# Questions at the interface of a nanobody and a sigma subunit

An asparagine, ringed by side chains from all three of a nanobody's binding loops (CDR1 to CDR3), marks this site on the target, RNA polymerase subunit sigma from Paenibacillus. All structures and binding effects here come from computation rather than experiment.

Target sequence, possibly a single domain: MENELQVLMNNYNCVENTFIHKLSEESFFDFPSFWDYYNSVRVVIKETIDKPLDREISRAISFTHAKILEHIIWEYSDNNLGQIKNFPFDKLHLIIERLSFLVDGYFQGYLIDESNFDEELQNPLFNENV

Starting nanobody: QVQLVESGGGLVQPGGSLRLSCAASGITLSNTNPGWYRQAPGKQRELVARSLSREFIKYADSVKGRFTISRDNDKSTVYLQMNSLKPEDTAVYYCNIKTLYVDAPDKVDSWGQGTQVTVSS

Predicted complex (target, then binder):
């Protein structure tokens, strides 16, 4: 969990090479770092599922989620100053779905089995031919 | 032991409506991902509607705006309301219920036997 917690905290702090840094500072939606973030938070949830909520982890998960949503909302603004490259307009609802369950799963103490999600957006750690 | 029984199929004219029901026994729906699939003769089974939650529902493009999936957790029943039916909707409709969470004590991925829907003049 230590590495995965560090990935979460680095995204929260907008550290270089993270998904959040690429999204907010480089205007680029990078799927590899998105999945690194997503899967790291899944590990944090799994390792804390039966423990009391930690305020710092709770803040990092909540703030990072809000930051992602802010950038999504901004992309639909008529007056945005730039466009996010590689922005997944056609899969956005699937990304929002995953992130919503991720955050709710942390606070409620669960993980969704990845096989329940739409195969049009497959988690590379759980990608099997179906 | 999980059992799924579909009902509500039948013969209907184009433009008509049907409501399919899937009665589930041996499982609590609140922790599941229910869905409806269909299979026409000579075709592969295809997703019609699937509900991860009230907010996250997927419909096949061919049924969007016409079909609505819903559930009643207290009655352990999944529904598919089908409006504005077309001949292309003719198929056997199957209910599928799948365990939602990774660490669920009893993993389930169960199918009903199907109910025939025929849309013809």
């Amino acid at each position: 969990m230590e590495n995965e917690l560090q990935v979460l905290m680095n995204n929260y702090n907008c550290v270089e090479n993270t998904f959040i840094h690429k999204l907010s500072e480089e205007s680029f939606f990078d799927f590899p770092s998105f999945w690194d973030y997503y899967n790291s938070v899944r590990v944090v949830i799994k390792e804390t599922i039966d423990k009391p909520l930690d305020r710092e982890i709770s803040r990092a998960i909540s703030f990072t989620h809000a930051k992602i949503l802010e950038h999504i909302i901004w992309e639909y603004s008529d007056n945005n100053l730039g466009q996010i490259k590689n922005f997944p307009f056609d899969k956005l609802h699937l990304i929002i779905e995953r992130l919503s369950f991720l955050v709710d799963g942390y606070f409620q103490g669960y993980l969704i089995d990845e096989s329940n999600f739409d195969e049009e957006l497959q988690n590379p750690l759980f990608n099997e031919n179906v | 032991q999980v059992q799924l029984v579909e009902s509500g199929g039948g013969l209907v004219q184009p433009g008509g409506s049907l409501r399919l029901s899937c009665a589930a026994s041996g499982i609590t729906l609140s922790n599941t991902n229910p869905g409806w699939y269909r299979q026409a003769p000579g075709k592969q089974r295809e997703l019609v509607a699937r509900s991860l939650s009230r907010e996250f529902i997927k419909y096949a493009d061919s049924v969007k705006g016409r079909f609505t999936i819903s559930r009643d957790n207290d009655k352990s029943t999944v529904y598919l309301q089908m409006n504005s039916l077309k001949p292309e909707d003719t198929a056997v409709y199957y209910c599928n219920i799948k365990t939602l969470y990774v660490d669920a004590p009893d993993k389930v991925d169960s199918w009903g036997q199907g109910t025939q829907v025929t849309v013809s003049s």

Numbering runs sequentially along each chain, without an antibody scheme. Each trial edits the baseline, the best design so far.

## Around target Asn116 and Asp118

Binder Lys58 forms a salt bridge with target Asp118, Lys98 hydrogen-bonds to target Ser115, and Leu100 rests against target Ile112 and Asn116. Is predicted binding diminished in the Lys58Phe, Lys98Gln and Leu100Met variant?

Yes, greatly, and the starting design stays. No reliable bound arrangement emerges. Removing positive charges beside an acidic surface may contribute, but the edits cannot be judged separately.

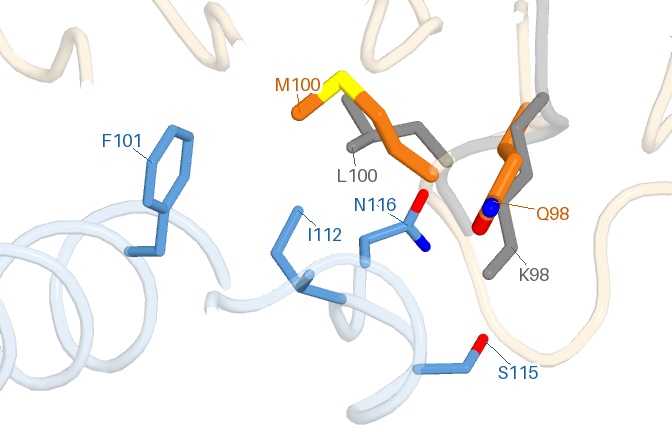
Leu100Met and Lys98Gln near target Ile112, Ser115 and Asn116, with old side chains gray, new ones orange and target residues blue. Each close-up shows one of several predicted models, with close polar atoms joined by dashes; a bond that most other predictions lack is treated as absent in the text.

Binder Asn33 hydrogen-bonds to target Asn116, Lys98 to target Ser115, and Val102 pairs backbones with target Leu111. Could Asn33Gln, Lys98Leu and Val102Met give the binder a tighter hold?

No, the predicted hold is far looser. The binder's placement is too uncertain to show why, although leucine cannot replace lysine's side-chain hydrogen bonds.

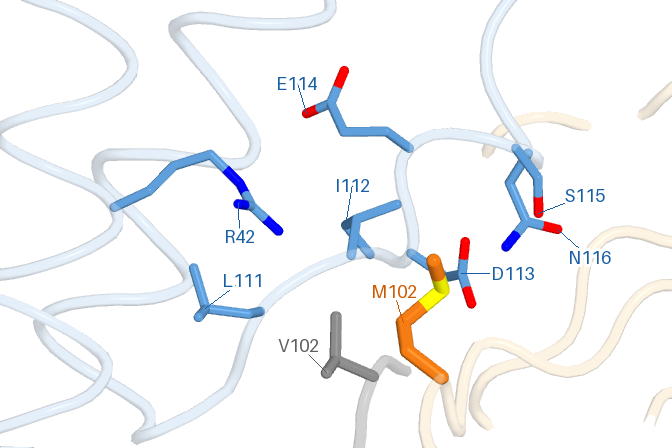
Val102Met, overlaid on the baseline's pose, near target Leu111 and Asp113.

Binder Leu52 nestles among target Glu97, Phe101, Asn116 and Phe117. Does Leu52Tyr compromise binding?

Yes, predicted binding is severely compromised. The complex cannot be modelled with confidence, but a larger ring with a polar tip probably fits this partly hydrophobic spot poorly.

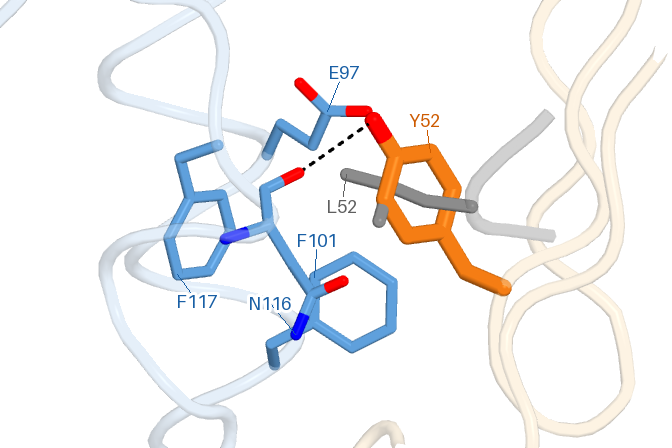
Leu52Tyr among target Glu97, Phe101, Asn116 and Phe117.

Binder Asn33 touches and hydrogen-bonds to target Asn116. Does Asn33Arg represent an improvement in binding?

Yes, a predicted improvement, and it enters the baseline. Arg33 hydrogen-bonds to the backbone of target Asn116, and binder Lys98 now leans on that residue too. Arginine's reach and positive charge plausibly suit this acidic neighborhood.

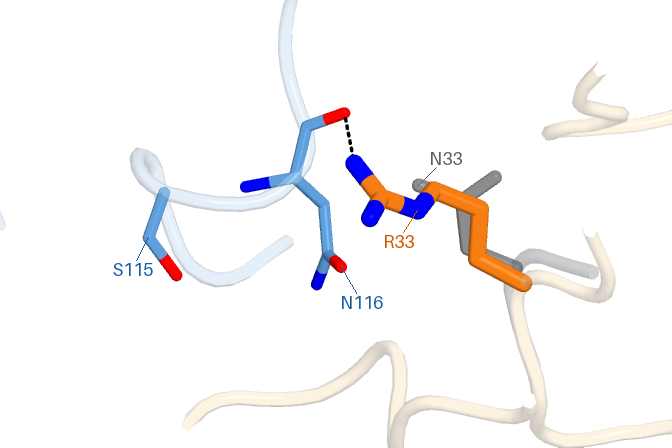
Asn33Arg beside target Ser115 and Asn116.

Alongside that Arg33 bond, binder Arg50 and Lys58 form salt bridges with target Glu119 and Asp118, respectively. Is binding diminished by Arg33Thr, Arg50Lys and Lys58Asn?

Yes, computed binding falls sharply. Thr33 touches target Asn116 without the hydrogen bond, and although Lys50 bonds to that residue's backbone, both salt bridges disappear. Poorer charge matching is a likely cause.

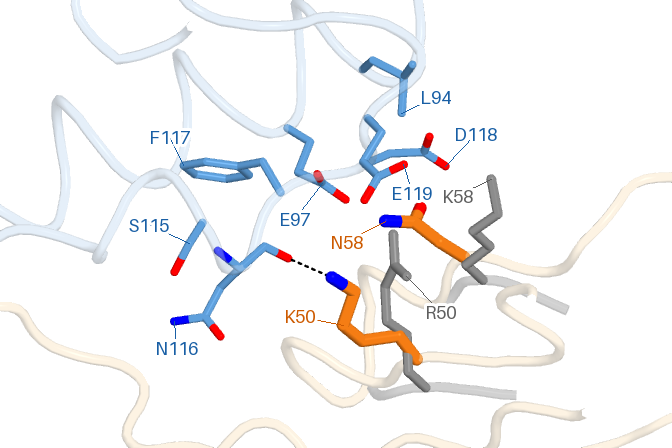
Lys58Asn and Arg50Lys near target Asn116, Asp118 and Glu119.

## Along the target loop from Tyr110 to Asp113

Binder Tyr101 lies against target Tyr110 and Ile112, while binder Ser30 and Asp106 make no lasting contact. Could Ser30Ile, Tyr101Leu and Asp106Glu tighten the hold?

No, the modelled hold stays similar, and the baseline stands. Leu101 keeps the same partners and the other positions remain unengaged, suggesting that the aromatic ring is dispensable.

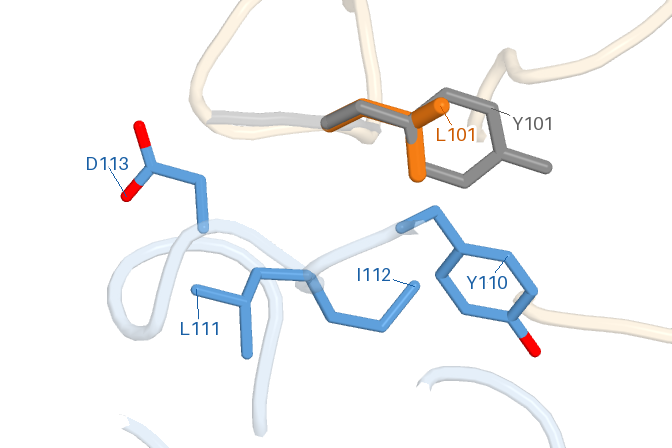
Tyr101Leu beside target Tyr110 and Ile112.

In the binder's CDR3, Lys98 bonds to target Ser115, Leu100 meets target Ile112 and Asn116, and Tyr101 covers target Tyr110 and Ile112. Do Lys98Arg, Leu100Ile and Tyr101Leu compromise binding?

They don't; they strengthen predicted binding and are all carried forward. Arg98 hydrogen-bonds to both Ser115 and Asn116 of the target. That may outweigh the loss of backbone bonds from binder positions 99 and 100 to Asn116, and of position 101's contact with target Ile112, though no edit is isolated.

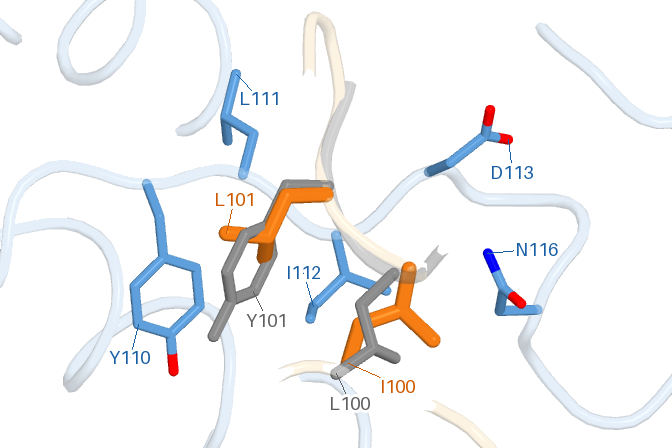
Leu100Ile and Tyr101Leu along target Tyr110, Ile112 and Asn116.

Binder Ile100 contacts target Ile112 and Asn116, whereas binder Asn31 and Val108 have no steady target partner. Do Asn31His, Ile100Val and Val108Gln represent an improvement?

No; predicted binding is neither better nor worse, so the baseline is unchanged. Val100 preserves its position's contacts, and His31 reaches target Tyr110 without evident net benefit.

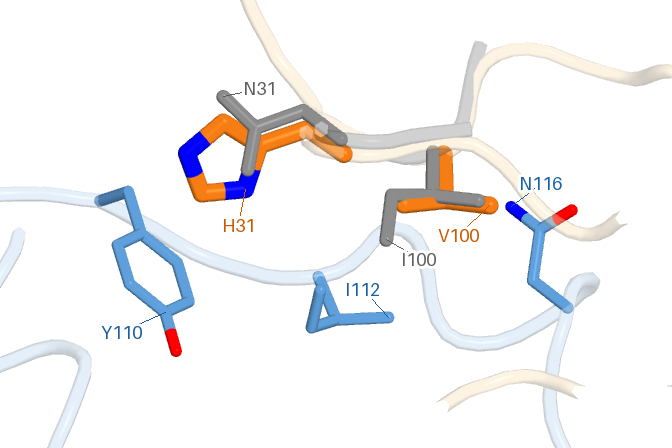
Ile100Val and Asn31His near target Tyr110, Ile112 and Asn116.

Binder Phe56 rests on target Glu97, Ser100 and Phe101, while binder Ile100 and Val102 pair backbones with target Asp113 and Leu111. Is binding diminished with Phe56Leu, Ile100Leu and Val102Ile?

Yes, the predicted loss is large. The backbone pairing survives and some contacts are regained, but Leu56 touches only target Phe101. Losing the ring may be the cost, though extra bulk at binder position 102 could also matter.

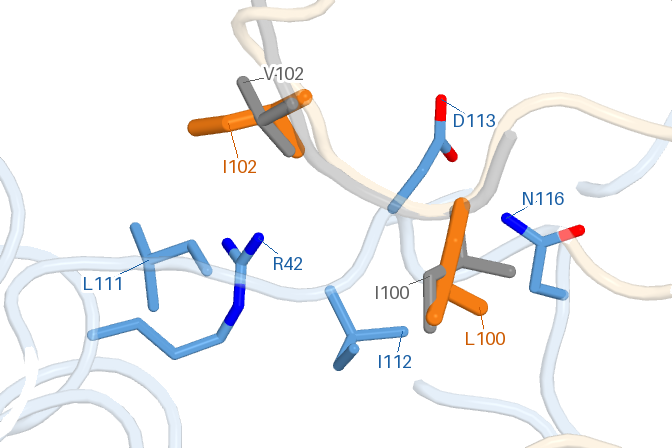
Val102Ile and Ile100Leu beside target Leu111, Ile112 and Asp113.

Binder Asn31 and Ile57 lack steady target contacts, and Ile100 sits against target Ile112 and Asn116. Could Asn31His, Ile57Pro and Ile100Val give a tighter hold?

Yes, a tighter hold is predicted, and this becomes the baseline. His31 meets target Tyr110, binder Ser53 gains a hydrogen bond to target Glu97, and binder Phe56 shifts away from target Ser100 and Phe101. Binder Arg98 loses its bond to target Ser115. The same histidine and valine bring no gain alongside Val108Gln, so Pro57 may help by reshaping CDR2, despite having no steady contact itself.

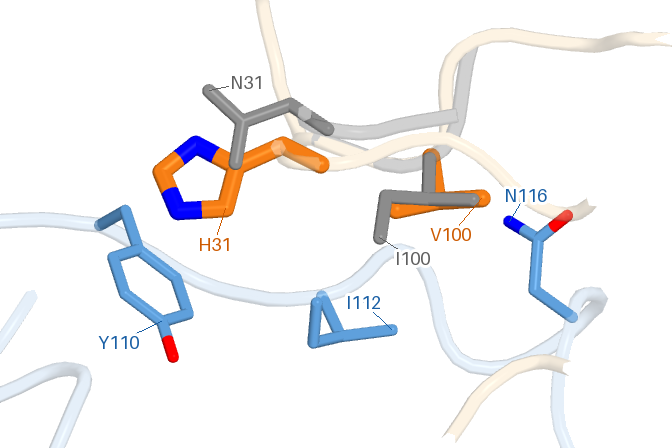
Ile100Val and Asn31His with target Tyr110, Ile112 and Asn116.

## From target Glu119 across to the Glu97 helix

Binder Arg50 forms a salt bridge with target Glu119. Does Arg50Tyr compromise binding?

No, predicted binding is intact, though without a gain the baseline keeps arginine. Tyr50 only grazes target Asn116, Phe117 and Asp118, so this salt bridge appears expendable.

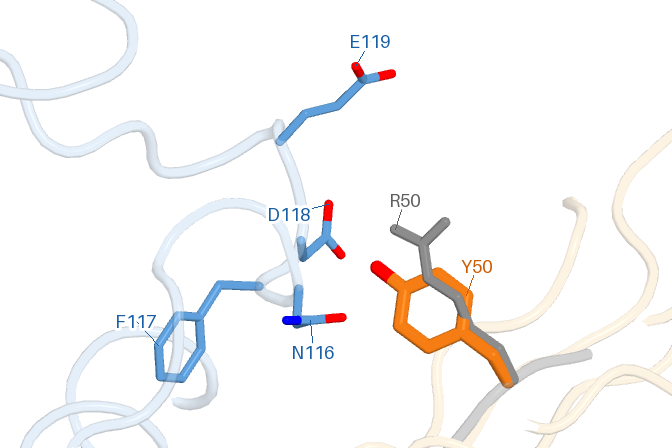
Arg50Tyr near target Asn116, Phe117, Asp118 and Glu119.

Binder Arg33 and Arg98 both hydrogen-bond to target Asn116, while binder Pro57 has no steady partner. Do the reversions Arg33Asn, Pro57Ile and Arg98Lys represent an improvement?

No, a large regression in computed binding. Asn33 still bonds to target Asn116, but Lys98 hardly reaches it, and the binder loses its salt bridge to target Glu119 and hydrogen bond to Glu97. The replaced residues seem to matter as a group; their individual shares are unclear.

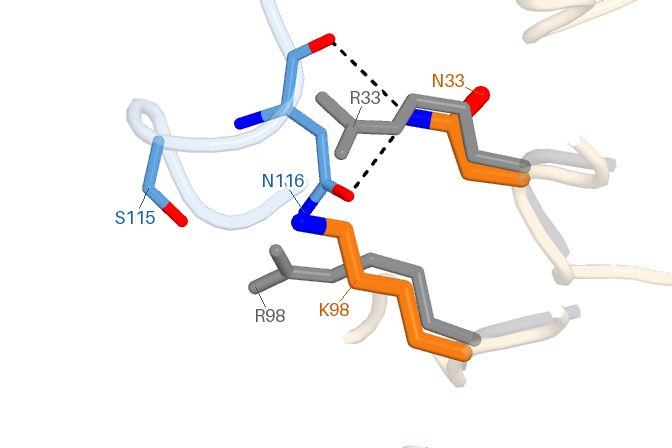
Arg33Asn and Arg98Lys beside target Ser115 and Asn116.

Binder Arg33 bonds to target Asn116, Leu52 fits among target Phe101, Ile112, Asn116 and Phe117, and Phe56 spans target His93, Ile96 and Glu97. Is binding diminished by Arg33Gln, Leu52Met and Phe56Val?

Yes, it is predicted to be much weaker. Met52 keeps leucine's partners, but Gln33 only brushes target Asn116 and Val56 retains just target Glu97. Both shorter side chains probably cover too little surface.

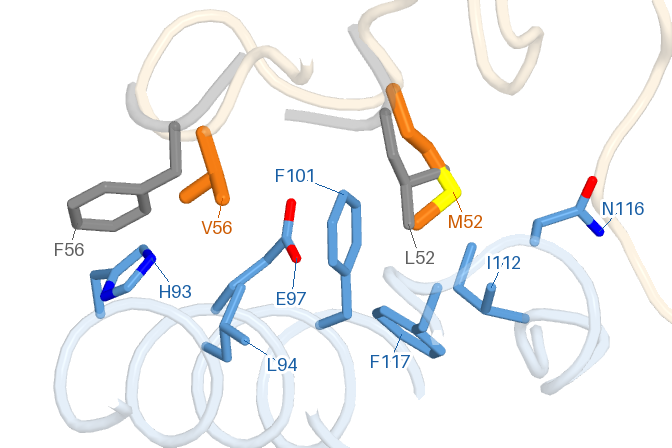
Leu52Met and Phe56Val near target His93, Glu97, Phe101 and Phe117.

Binder Leu52 occupies that same largely hydrophobic cluster. Could Leu52Phe tighten the hold?

No, the expected hold is looser. Phe52 touches the same residues, while polar contacts elsewhere are both gained and lost, so the contacts offer no clear explanation. Taken with Leu52Tyr, the result suggests limited room for a ring.

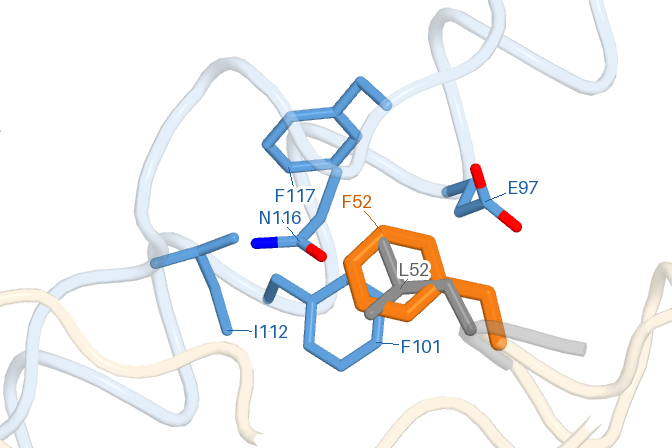
Leu52Phe among target Phe101, Ile112, Asn116 and Phe117.

Binder Arg33 bonds to target Asn116, which binder Thr99 merely skims, and Leu101 leans on target Tyr110. Do Arg33Trp, Thr99Tyr and Leu101Glu compromise binding?

Yes, predicted binding suffers badly, and no dependable complex emerges. Bulky rings may crowd target Asn116, and glutamate adds negative charge near an already acidic surface.

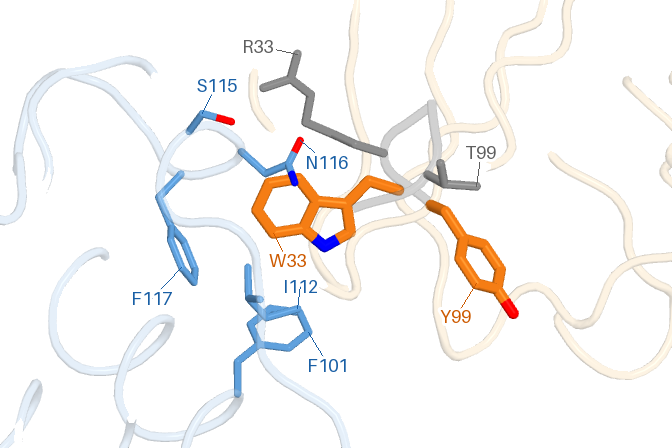
Arg33Trp and Thr99Tyr near target Ile112, Ser115 and Asn116.

Binder Phe56 lies across target His93, Ile96 and Glu97. Does Phe56Tyr represent an improvement?

No; modelled binding is about the same, and phenylalanine stays. Tyr56 keeps target His93 and Glu97, and binder Lys58 gains a salt bridge to target Glu120. Either ring seems to suit this helix surface.

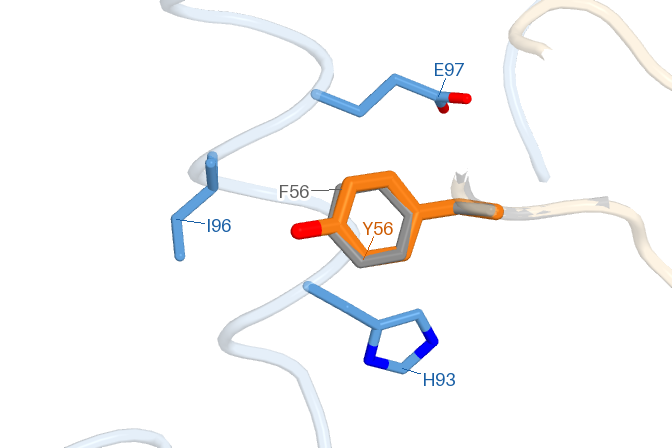
Phe56Tyr against target His93, Ile96 and Glu97.

## The whole interface

The best design comes from the tenth trial and carries Asn31His, Asn33Arg, Ile57Pro, Lys98Arg, Leu100Val and Tyr101Leu. Its interface is confidently modelled, and its predicted binding is far better than the starting nanobody's.

Final sequence: QVQLVESGGGLVQPGGSLRLSCAASGITLSHTRPGWYRQAPGKQRELVARSLSREFPKYADSVKGRFTISRDNDKSTVYLQMNSLKPEDTAVYYCNIRTVLVDAPDKVDSWGQGTQVTVSS

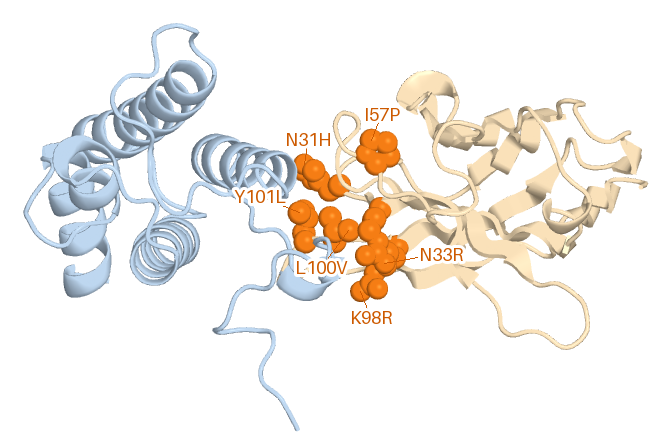
The final complex, with the target pale blue, the binder pale orange and side chains that differ from the start as orange spheres.

What does this target want from a binder? The predictions favor long, positive hydrogen-bond donors around target Asn116: arginine at binder position 33, which helps on its own, and probably at 98. Binder Lys58 complements target Asp118, though it is never edited alone, while position 50 can give up its charge.

They also favor modest aliphatic side chains at binder positions 100 to 102, with backbone pairing to target Leu111 and Asp113 preserved. In CDR2, they favor leucine at 52, an aromatic ring at 56, and possibly proline at 57 to help Ser53 reach target Glu97. They argue against aromatic rings at 52 and, less certainly because those edits come in groups, against shrinking position 56 or stripping several positive charges from the binding face.